The target was an AraC family transcriptional regulator from Alteromonadales, or possibly one domain of it. Its binding site was a broad, mostly helical surface, rich in nonpolar side chains and bordered by loops and charged residues.

Target sequence: MNIHAEHFKASLDRLLVDVKLEKVAFHQIQLDRELKIFCESFNLLSTLKPSSDDGFESSASILLDSYQVPLLVSKTEAGYYRLISGLLTFQKLCKIYTVNDKSLVPCLVLPRRPNKEILRLLILNDLVRPLLKQFVDVTGDTITQTLSTLFTSVANPSVFNSPQWQSLFPMIKTKTQLCEWLHISTKTVKLK

Starting sequence of the 64-residue minibinder: MSRRERRDARRYFQRMVAFLQIAIFLLRNGPGASEPSEERLRERERAAEFLERFLEAAERFWNA

Backbone model:
């Protein structure tokens, strides 16, 4: 699943039915108010930023990256666009474009703003993935070794039957669920 | 927004929370296929603390 959750897929499909790929003038894009509030409350941009000074990042490479993962925006009645997803890419574009820049960037455009709950999920989902990629090296061997060591015994060889696991992670009851959420193959994870 | 859609959104948020909690747990209790250096352990703890702060902020944001 490209959206990671069976429960959310139907809601997302309904949201995306009217989405259009458009090229949008950079100066017309502003952070959605909920995204702006979150960024301000957590000083996120200074922490999440991958090093942009590695010496290989150029205007051309930043622009090409924006075509790989287009920004997700909603169109307002006033004719500007609210950024919902793609914050790190947008931040990089801010390094190469001025606030008044008319240069076009590729966007997936929603014709109207999602409701608050869907909007907050889209914002959070966009931010969680780069954090996990940046900080966590998750492999089947890592999962197997760590969880078997901490949650199994001779008397209780299943991680998911462990009372400690059930207390910490009550919504993850099977190896398939765990692997689905971590985006790893169940075949690489030797848990029971 | 319907009751079903609201429930689905809450469930997805809870899965995201669980995912972050597992990541934090793995950073703090990760594998010892070989013993990690003290520097590596400090890096993992800093990452875990950052993810904990992010999780707290995300929960506040979701409930605001």
């Amino acid at each position: 699943m490209n959206i990671h959750a069976e429960h959310f897929k139907a809601s997302l499909d309904r949201l995306l039915v009217d989405v259009k790929l458009e090229k949008v003038a950079f100066h017309q894009i502003q952070l959605d108010r909920e995204l702006k509030i979150f960024c301000e409350s957590f000083n996120l941009l200074s922490t999440l930023k991958p090093s942009s000074d590695d010496g290989f990042e150029s205007s051309a490479s930043i622009l090409l990256d924006s075509y790989q993962v287009p920004l997700l925006v909603s169109k307002t009645e006033a004719g500007y666009y609210r950024l919902i997803s793609g914050l790190l890419t947008f931040q990089k574009l801010c390094k190469i474009y001025t606030v008044n820049d008319k240069s076009l960037v590729p966007c997936l455009v929603l014709p109207r703003r999602p409701n608050k709950e869907i909007l907050r999920l889209l914002i959070l989902n966009d931010l969680v993935r780069p954090l996990l990629k940046q900080f966590v090296d998750v492999t089947g061997d890592t999962i197997t070794q760590t969880l078997s060591t901490l949650f199994t015994s001779v008397a209780n060889p299943s991680v998911f039957n462990s009372p400690q696991w059930q207390s910490l992670f009550p919504m993850i009851k099977t190896k398939t669920q765990l692997c689905e959420w971590l985006h790893i193959s169940t075949k690489t994870v030797k848990l029971k | 927004m319907s009751r079903r859609e609201r429930r689905d959104a809450r469930r997805y948020f809870q899965r995201m929370v669980a995912f972050l909690q597992i990541a934090i747990f793995l950073l703090r209790n990760g594998p010892g296929a070989s013993e990690p250096s003290e520097e590596r352990l400090r890096e993992r703890e800093r990452a875990a603390e950052f993810l904990e702060r992010f999780l707290e902020a995300a929960e506040r944001f979701w409930n605001a």

The binder met the site with two helices, and every edit below refers to the binder. All structures and binding outcomes described here came from computation, and none was measured.

The first mutant carried A18F, at a first-helix alanine that rested against the target's W181. The modelled interaction got weaker, and the starting design was kept. The new ring reached among target residues L147, W165, F169, L178 and L182, but the binder's R15, M16 and F19 each lost a contact. In this sequence, accommodating the ring probably disturbed its neighbours.

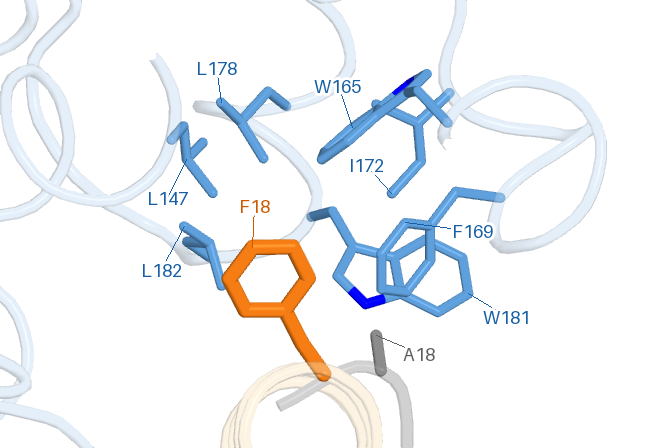
A18F near target residues F169, L178, W181 and L182, with the old side chain in gray, the new one in orange and the target in blue. Dashes in these pictures mark polar contacts in a single prediction; a bond that most other predictions lack is treated as absent in the text.

In R6E/A9L/F54Y/A64E, the original R6 had formed a salt bridge with the target's E117, which A9 only grazed. F54, on the second helix, had lain among target residues F38, F42, L44, L127, V128 and L131, and A64 had made a backbone hydrogen bond to target R120. This combination weakened the modelled interaction. The binder's E6 now faced the like charge of target E117, and E64 lost the backbone bond. These losses may have outweighed L9's new packing and a hydrogen bond from Y54 to the backbone of target L124.

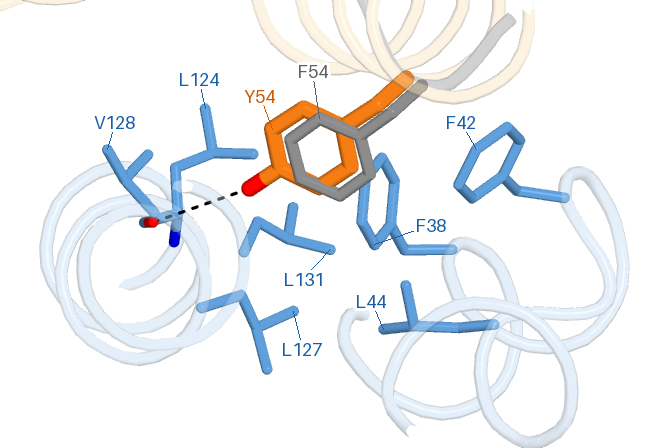
F54Y among target residues F38, F42, L124, L127, V128 and L131.

The mutant D8Y/A18G/A33S/L51D changed residues that had touched the target's H7 (D8), W181 (A18) and F135 (L51), along with a loop alanine that had no consistent partner. The modelled interaction came out weaker, and the binder could not be placed reliably. A glycine within a helix and a charge beside a nonpolar ring were both plausible causes, though neither was tested alone.

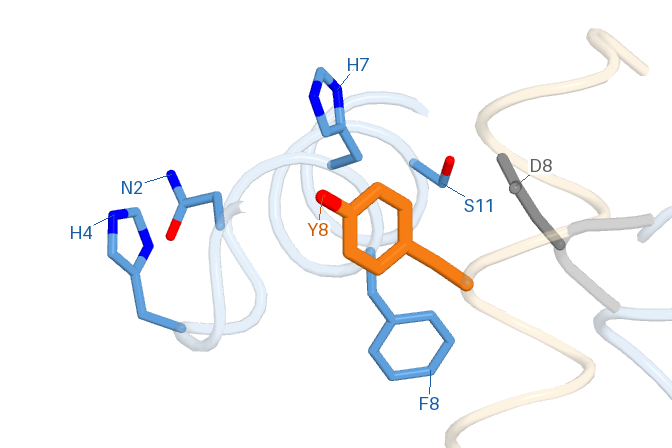
D8Y near target residues H4, H7, F8 and S11.

M16R replaced a first-helix methionine lying against the target's L124, N125 and V128. Here the modelled interaction weakened, and no dependable binding arrangement emerged. Arginine probably brought too much length and charge to a closely fitted, largely nonpolar spot.

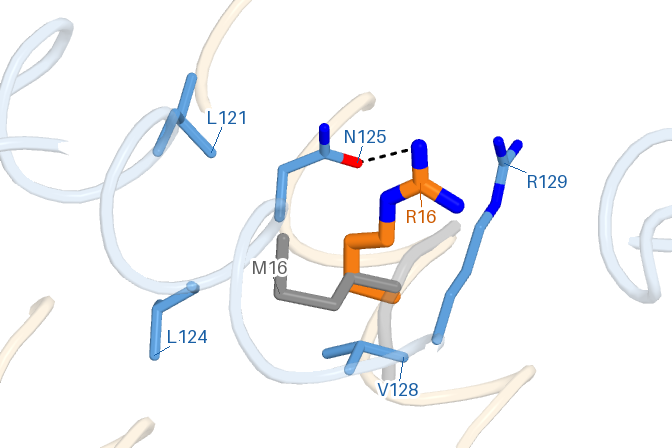
M16R beside target residues L124, N125 and V128.

Y12V removed a tyrosine that had contacted the target's F8 and L121 and hydrogen-bonded to its N125. The modelled interaction got stronger, and this mutant became the best design so far. Valine kept both nonpolar partners, while the binder's R4 and E5 gained contact with target H7, and D8 with target A5. The smaller side chain may have let the start of the helix settle closer, compensating for the lost hydrogen bond.

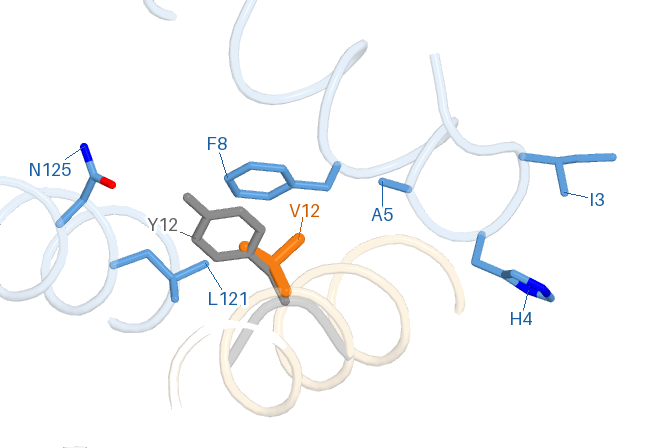
Y12V with target residues F8, L121 and N125.

On that background, M1R/E5D/R6A/A9V altered the binder's N-terminal end. M1 had covered the target's N115, E117 and I118, E5 and R6 had formed salt bridges with its R14 and E117 respectively, and A9 had made only glancing contacts. The result was a weaker modelled interaction. D5 kept its salt bridge and V9 met target E117 and L121, but R1 found no stable partner and A6 could not pair with E117. The binder's D8 also lost hydrogen bonds to the target backbone, suggesting that this end had loosened.

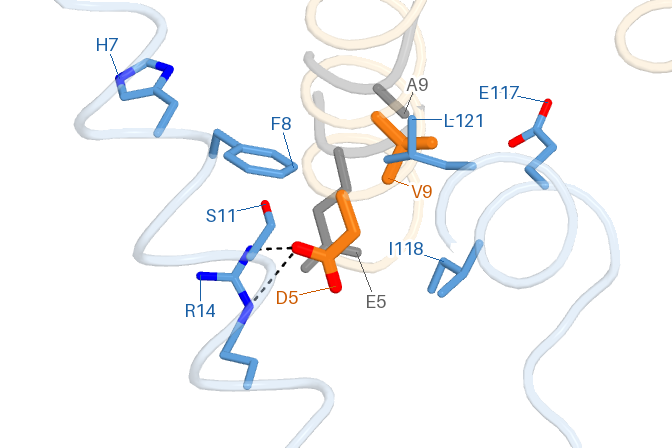
E5D and A9V near target residues H7, F8, R14, E117 and L121.

F25Y added a hydroxyl to a first-helix ring that sat against the target's L150, F151 and F169. Relative to the Y12V design, the modelled interaction got weaker. Tyrosine retained only L150 of these, and the binder's I22 and L26 also lost contacts. The longer, more polar side chain apparently fitted this nonpolar patch less well.

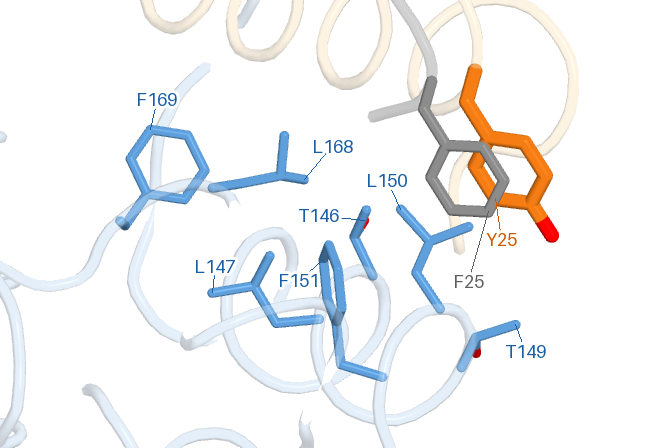
F25Y beside target residues L150, F151 and F169.

F13Q substituted an amide for a ring that had lain on the target's L121 and L124. The modelled interaction became far weaker, with no trustworthy placement of the binder. Covering these leucines was probably an important anchor for the first helix, and glutamine offered little nonpolar surface to do it.

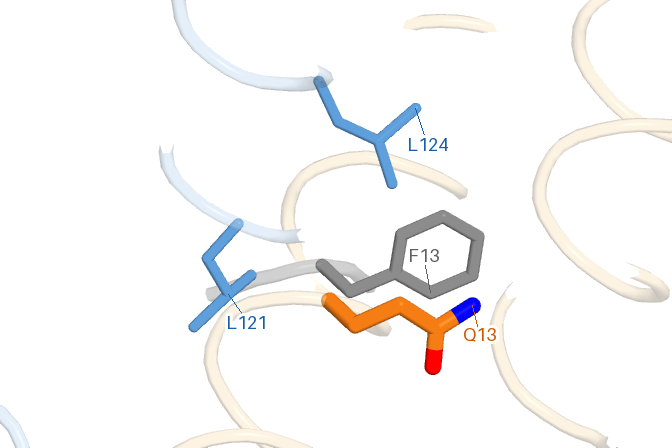
F13Q next to target residues L121 and L124.

The mutant A9M/F25W/L51M/F54L involved both helices. A9 had skimmed the target's F8, E117 and L121, F25 had met its L150, F151 and F169, L51 its L131 and F135, and F54 the cluster around its F38 and V128. Together the edits made the modelled interaction much weaker. M9 gained packing and M51 kept the same partners, but W25 exchanged the old patch for target T146, and L54 no longer reached target L127, V128 or L131. A ring too large at 25 and a side chain too small at 54 could each have contributed.

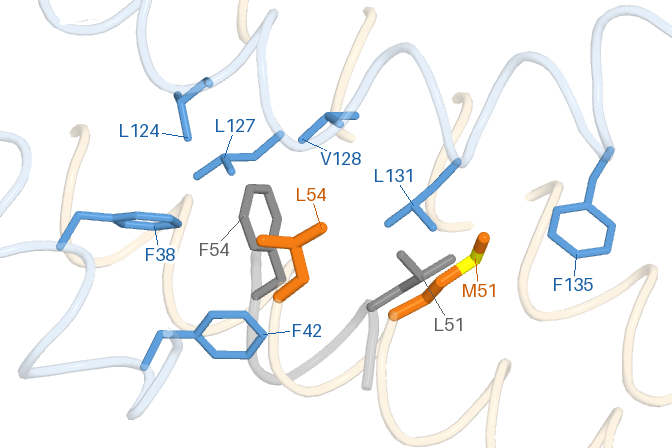
F54L and L51M among target residues F38, F42, L127, V128, L131 and F135.

Next came Q14E/Q21K/F25V/W62Y. Q14 had touched the target's M171, Q21 had brushed its F169, and F25 had occupied the patch at its L150. Near the binder's C terminus, W62 had contacted target E117, R120 and L121, with a backbone hydrogen bond to R120. The modelled interaction strengthened, making this the best design so far, and all four edits were carried forward with Y12V. K21 now lay against target F169, but E14 and V25 made only slight contact, and Y62 kept L121 without the hydrogen bond. The contacts did not readily explain the gain, and no single edit could be credited.

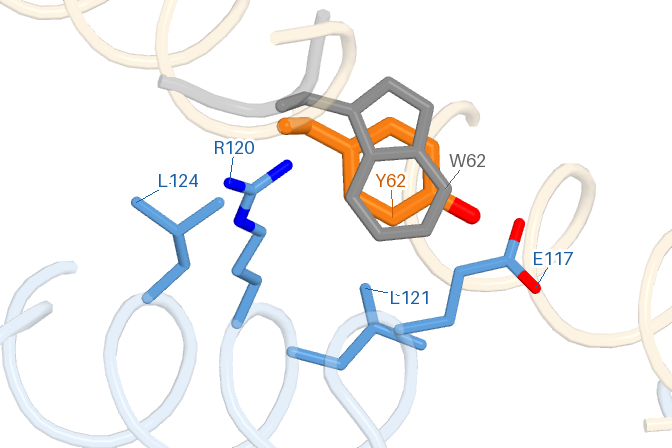
W62Y near target residues E117, R120, L121 and L124.

V25Y was then made at the valine, which lay just within reach of the target's T146, L147 and L150. A weaker modelled interaction followed, so valine stayed. Tyrosine contacted target L150, F151 and L168, while the binder's I22 lost target L182 and L26 lost target V136. As with F25Y, the large polar ring may have shifted the surrounding helix unfavourably.

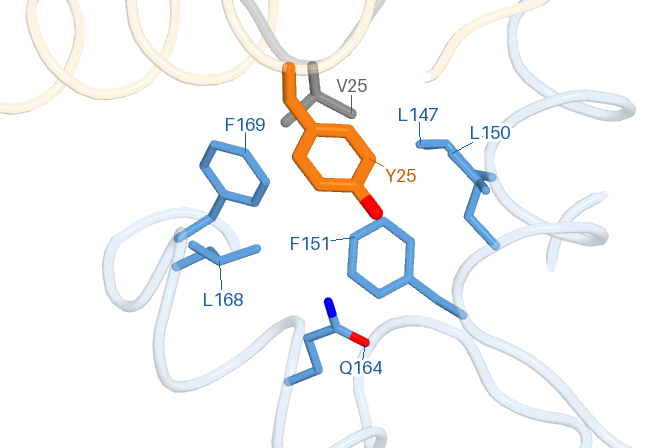
V25Y with target residues L150, F151 and L168.

A18F was tried on this newer background, where the alanine still touched the target's W181. The modelled interaction got far stronger, and the mutant became the best design so far. The ring nested among target F169, M171, I172, L178, W181 and L182, and the binder's K21 gained a hydrogen bond to the backbone of target L168. The same edit had weakened the modelled interaction of the starting design, so its value depended on the other residues. Removing the F25 ring, which had also contacted target F169, may have made room, although any of the intervening edits could have mattered.

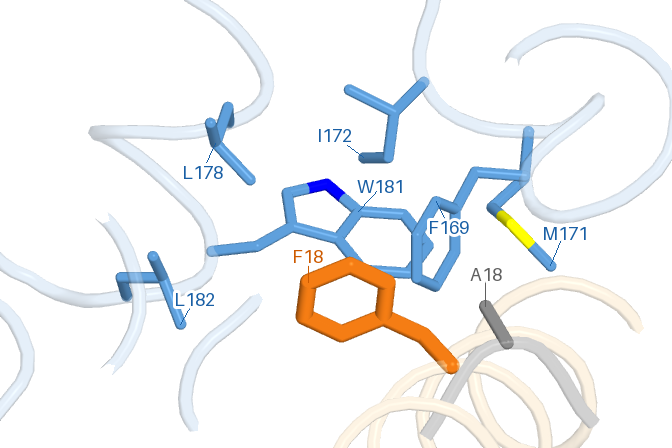
A18F among target residues F169, M171, I172, L178, W181 and L182.

With F18 in place, M16F exchanged the methionine at the target's L124, N125 and V128 for an aromatic residue. This greatly weakened the modelled interaction. The ring kept L124 and V128 but lost N125, and farther along the helix the binder's K21 lost its hold on target L168. Nonpolar character alone seemed insufficient here, and methionine's slender, flexible shape probably mattered too.

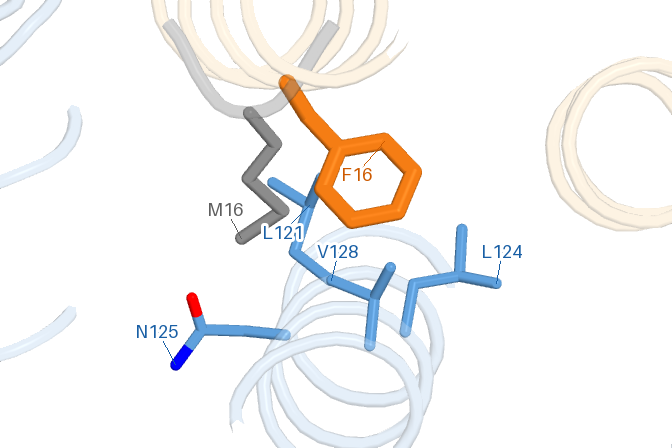
M16F beside target residues L124, N125 and V128.

In M16V/L26Y/R53N/A57S, the same methionine was changed along with L26, which had sat among the target's V136, V138, I143 and T146. On the second helix, R53 had grazed target F42, and A57 had rested on target F38 and F42. The modelled interaction was far weaker. V16 reached only target V128, and Y26 left the leucine's pocket for target F135 and L150. N53 touched F42, but S57 lost it. Poorer fit at 16 and 26 was a likely cause, although the edits could not be separated.

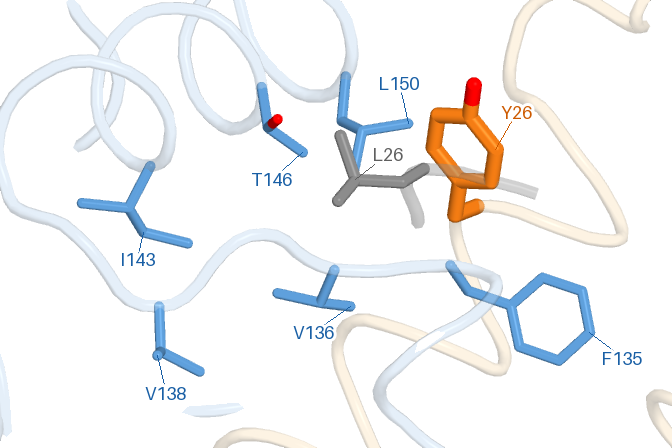
L26Y near target residues F135, V136, V138, I143, T146 and L150.

I22F enlarged a first-helix residue that contacted the target's I143 and F169. The modelled interaction weakened, and isoleucine was retained. The ring added contacts with target L147, W165, L178 and L182, but the binder's L20 lost target L132 and K21 lost its hydrogen bond. A second ring one turn from F18 may have overfilled the pocket.

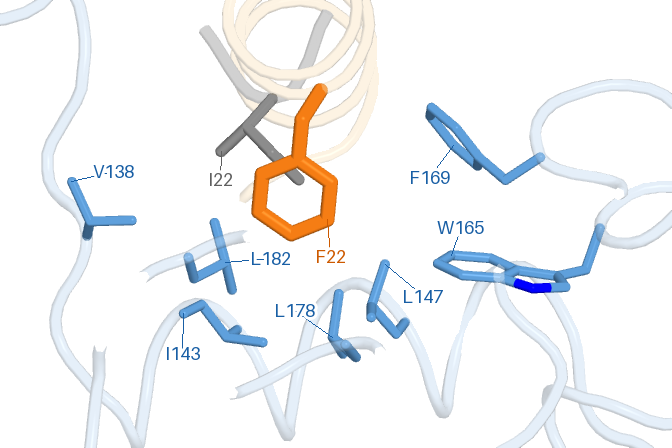
I22F among target residues I143, L147, W165, F169, L178 and L182.

The mutant R4Q/F19I/L26F/A57N replaced residues lying against the target's H7 (R4), L132 and L182 (F19), the pocket around V138 (L26), and F38 and F42 (A57). The modelled interaction got much weaker. Q4 hydrogen-bonded to target H7 and N57 kept both aromatic partners, but I19 lost target L182, F26 traded target V138 for T142, and the binder's K21 hydrogen bond disappeared. Less bulk at 19 and more at 26 may have unseated the first helix.

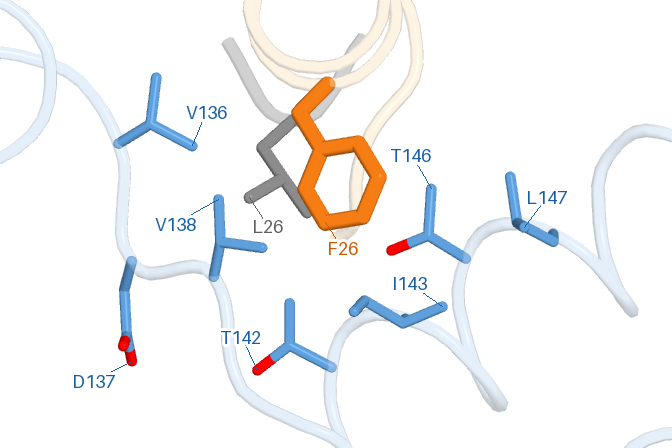
L26F with target residues V136, V138, T142, I143 and T146.

The best design overall carried Y12V/Q14E/A18F/Q21K/F25V/W62Y. Its modelled interaction was far stronger than that of the starting design, and its interface was predicted with confidence.

Final sequence: MSRRERRDARRVFERMVFFLKIAIVLLRNGPGASEPSEERLRERERAAEFLERFLEAAERFYNA

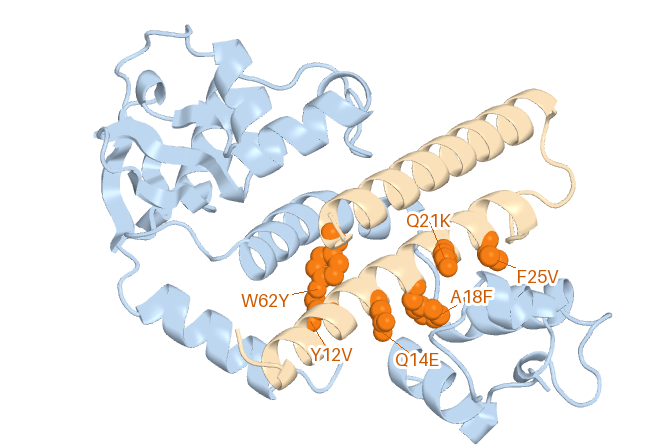
The final complex, with the target in pale blue, the binder in pale orange and the side chains that differ from the start as orange spheres.

For this target, the predictions favored a nonpolar binder face with closely matched side-chain sizes. On the first helix, that meant phenylalanine at 13 over target L124, methionine at 16 against target N125 and V128, and phenylalanine at 18 in the pocket between target F169 and W181. The ring at 18 helped only in the background that included valine at 25 and lysine at 21. Valine was preferred to tyrosine at 12, and isoleucine to phenylalanine at 22. With less certainty, because they were changed only in combinations, the predictions also favored keeping the binder's F19, L26 and F54 in their nonpolar pockets and the salt bridge from its R6 to target E117. They argued against glutamine at 13, charge or an aromatic ring at 16, tyrosine at 25, and added bulk that gained contacts of its own while pulling neighbouring residues off the target.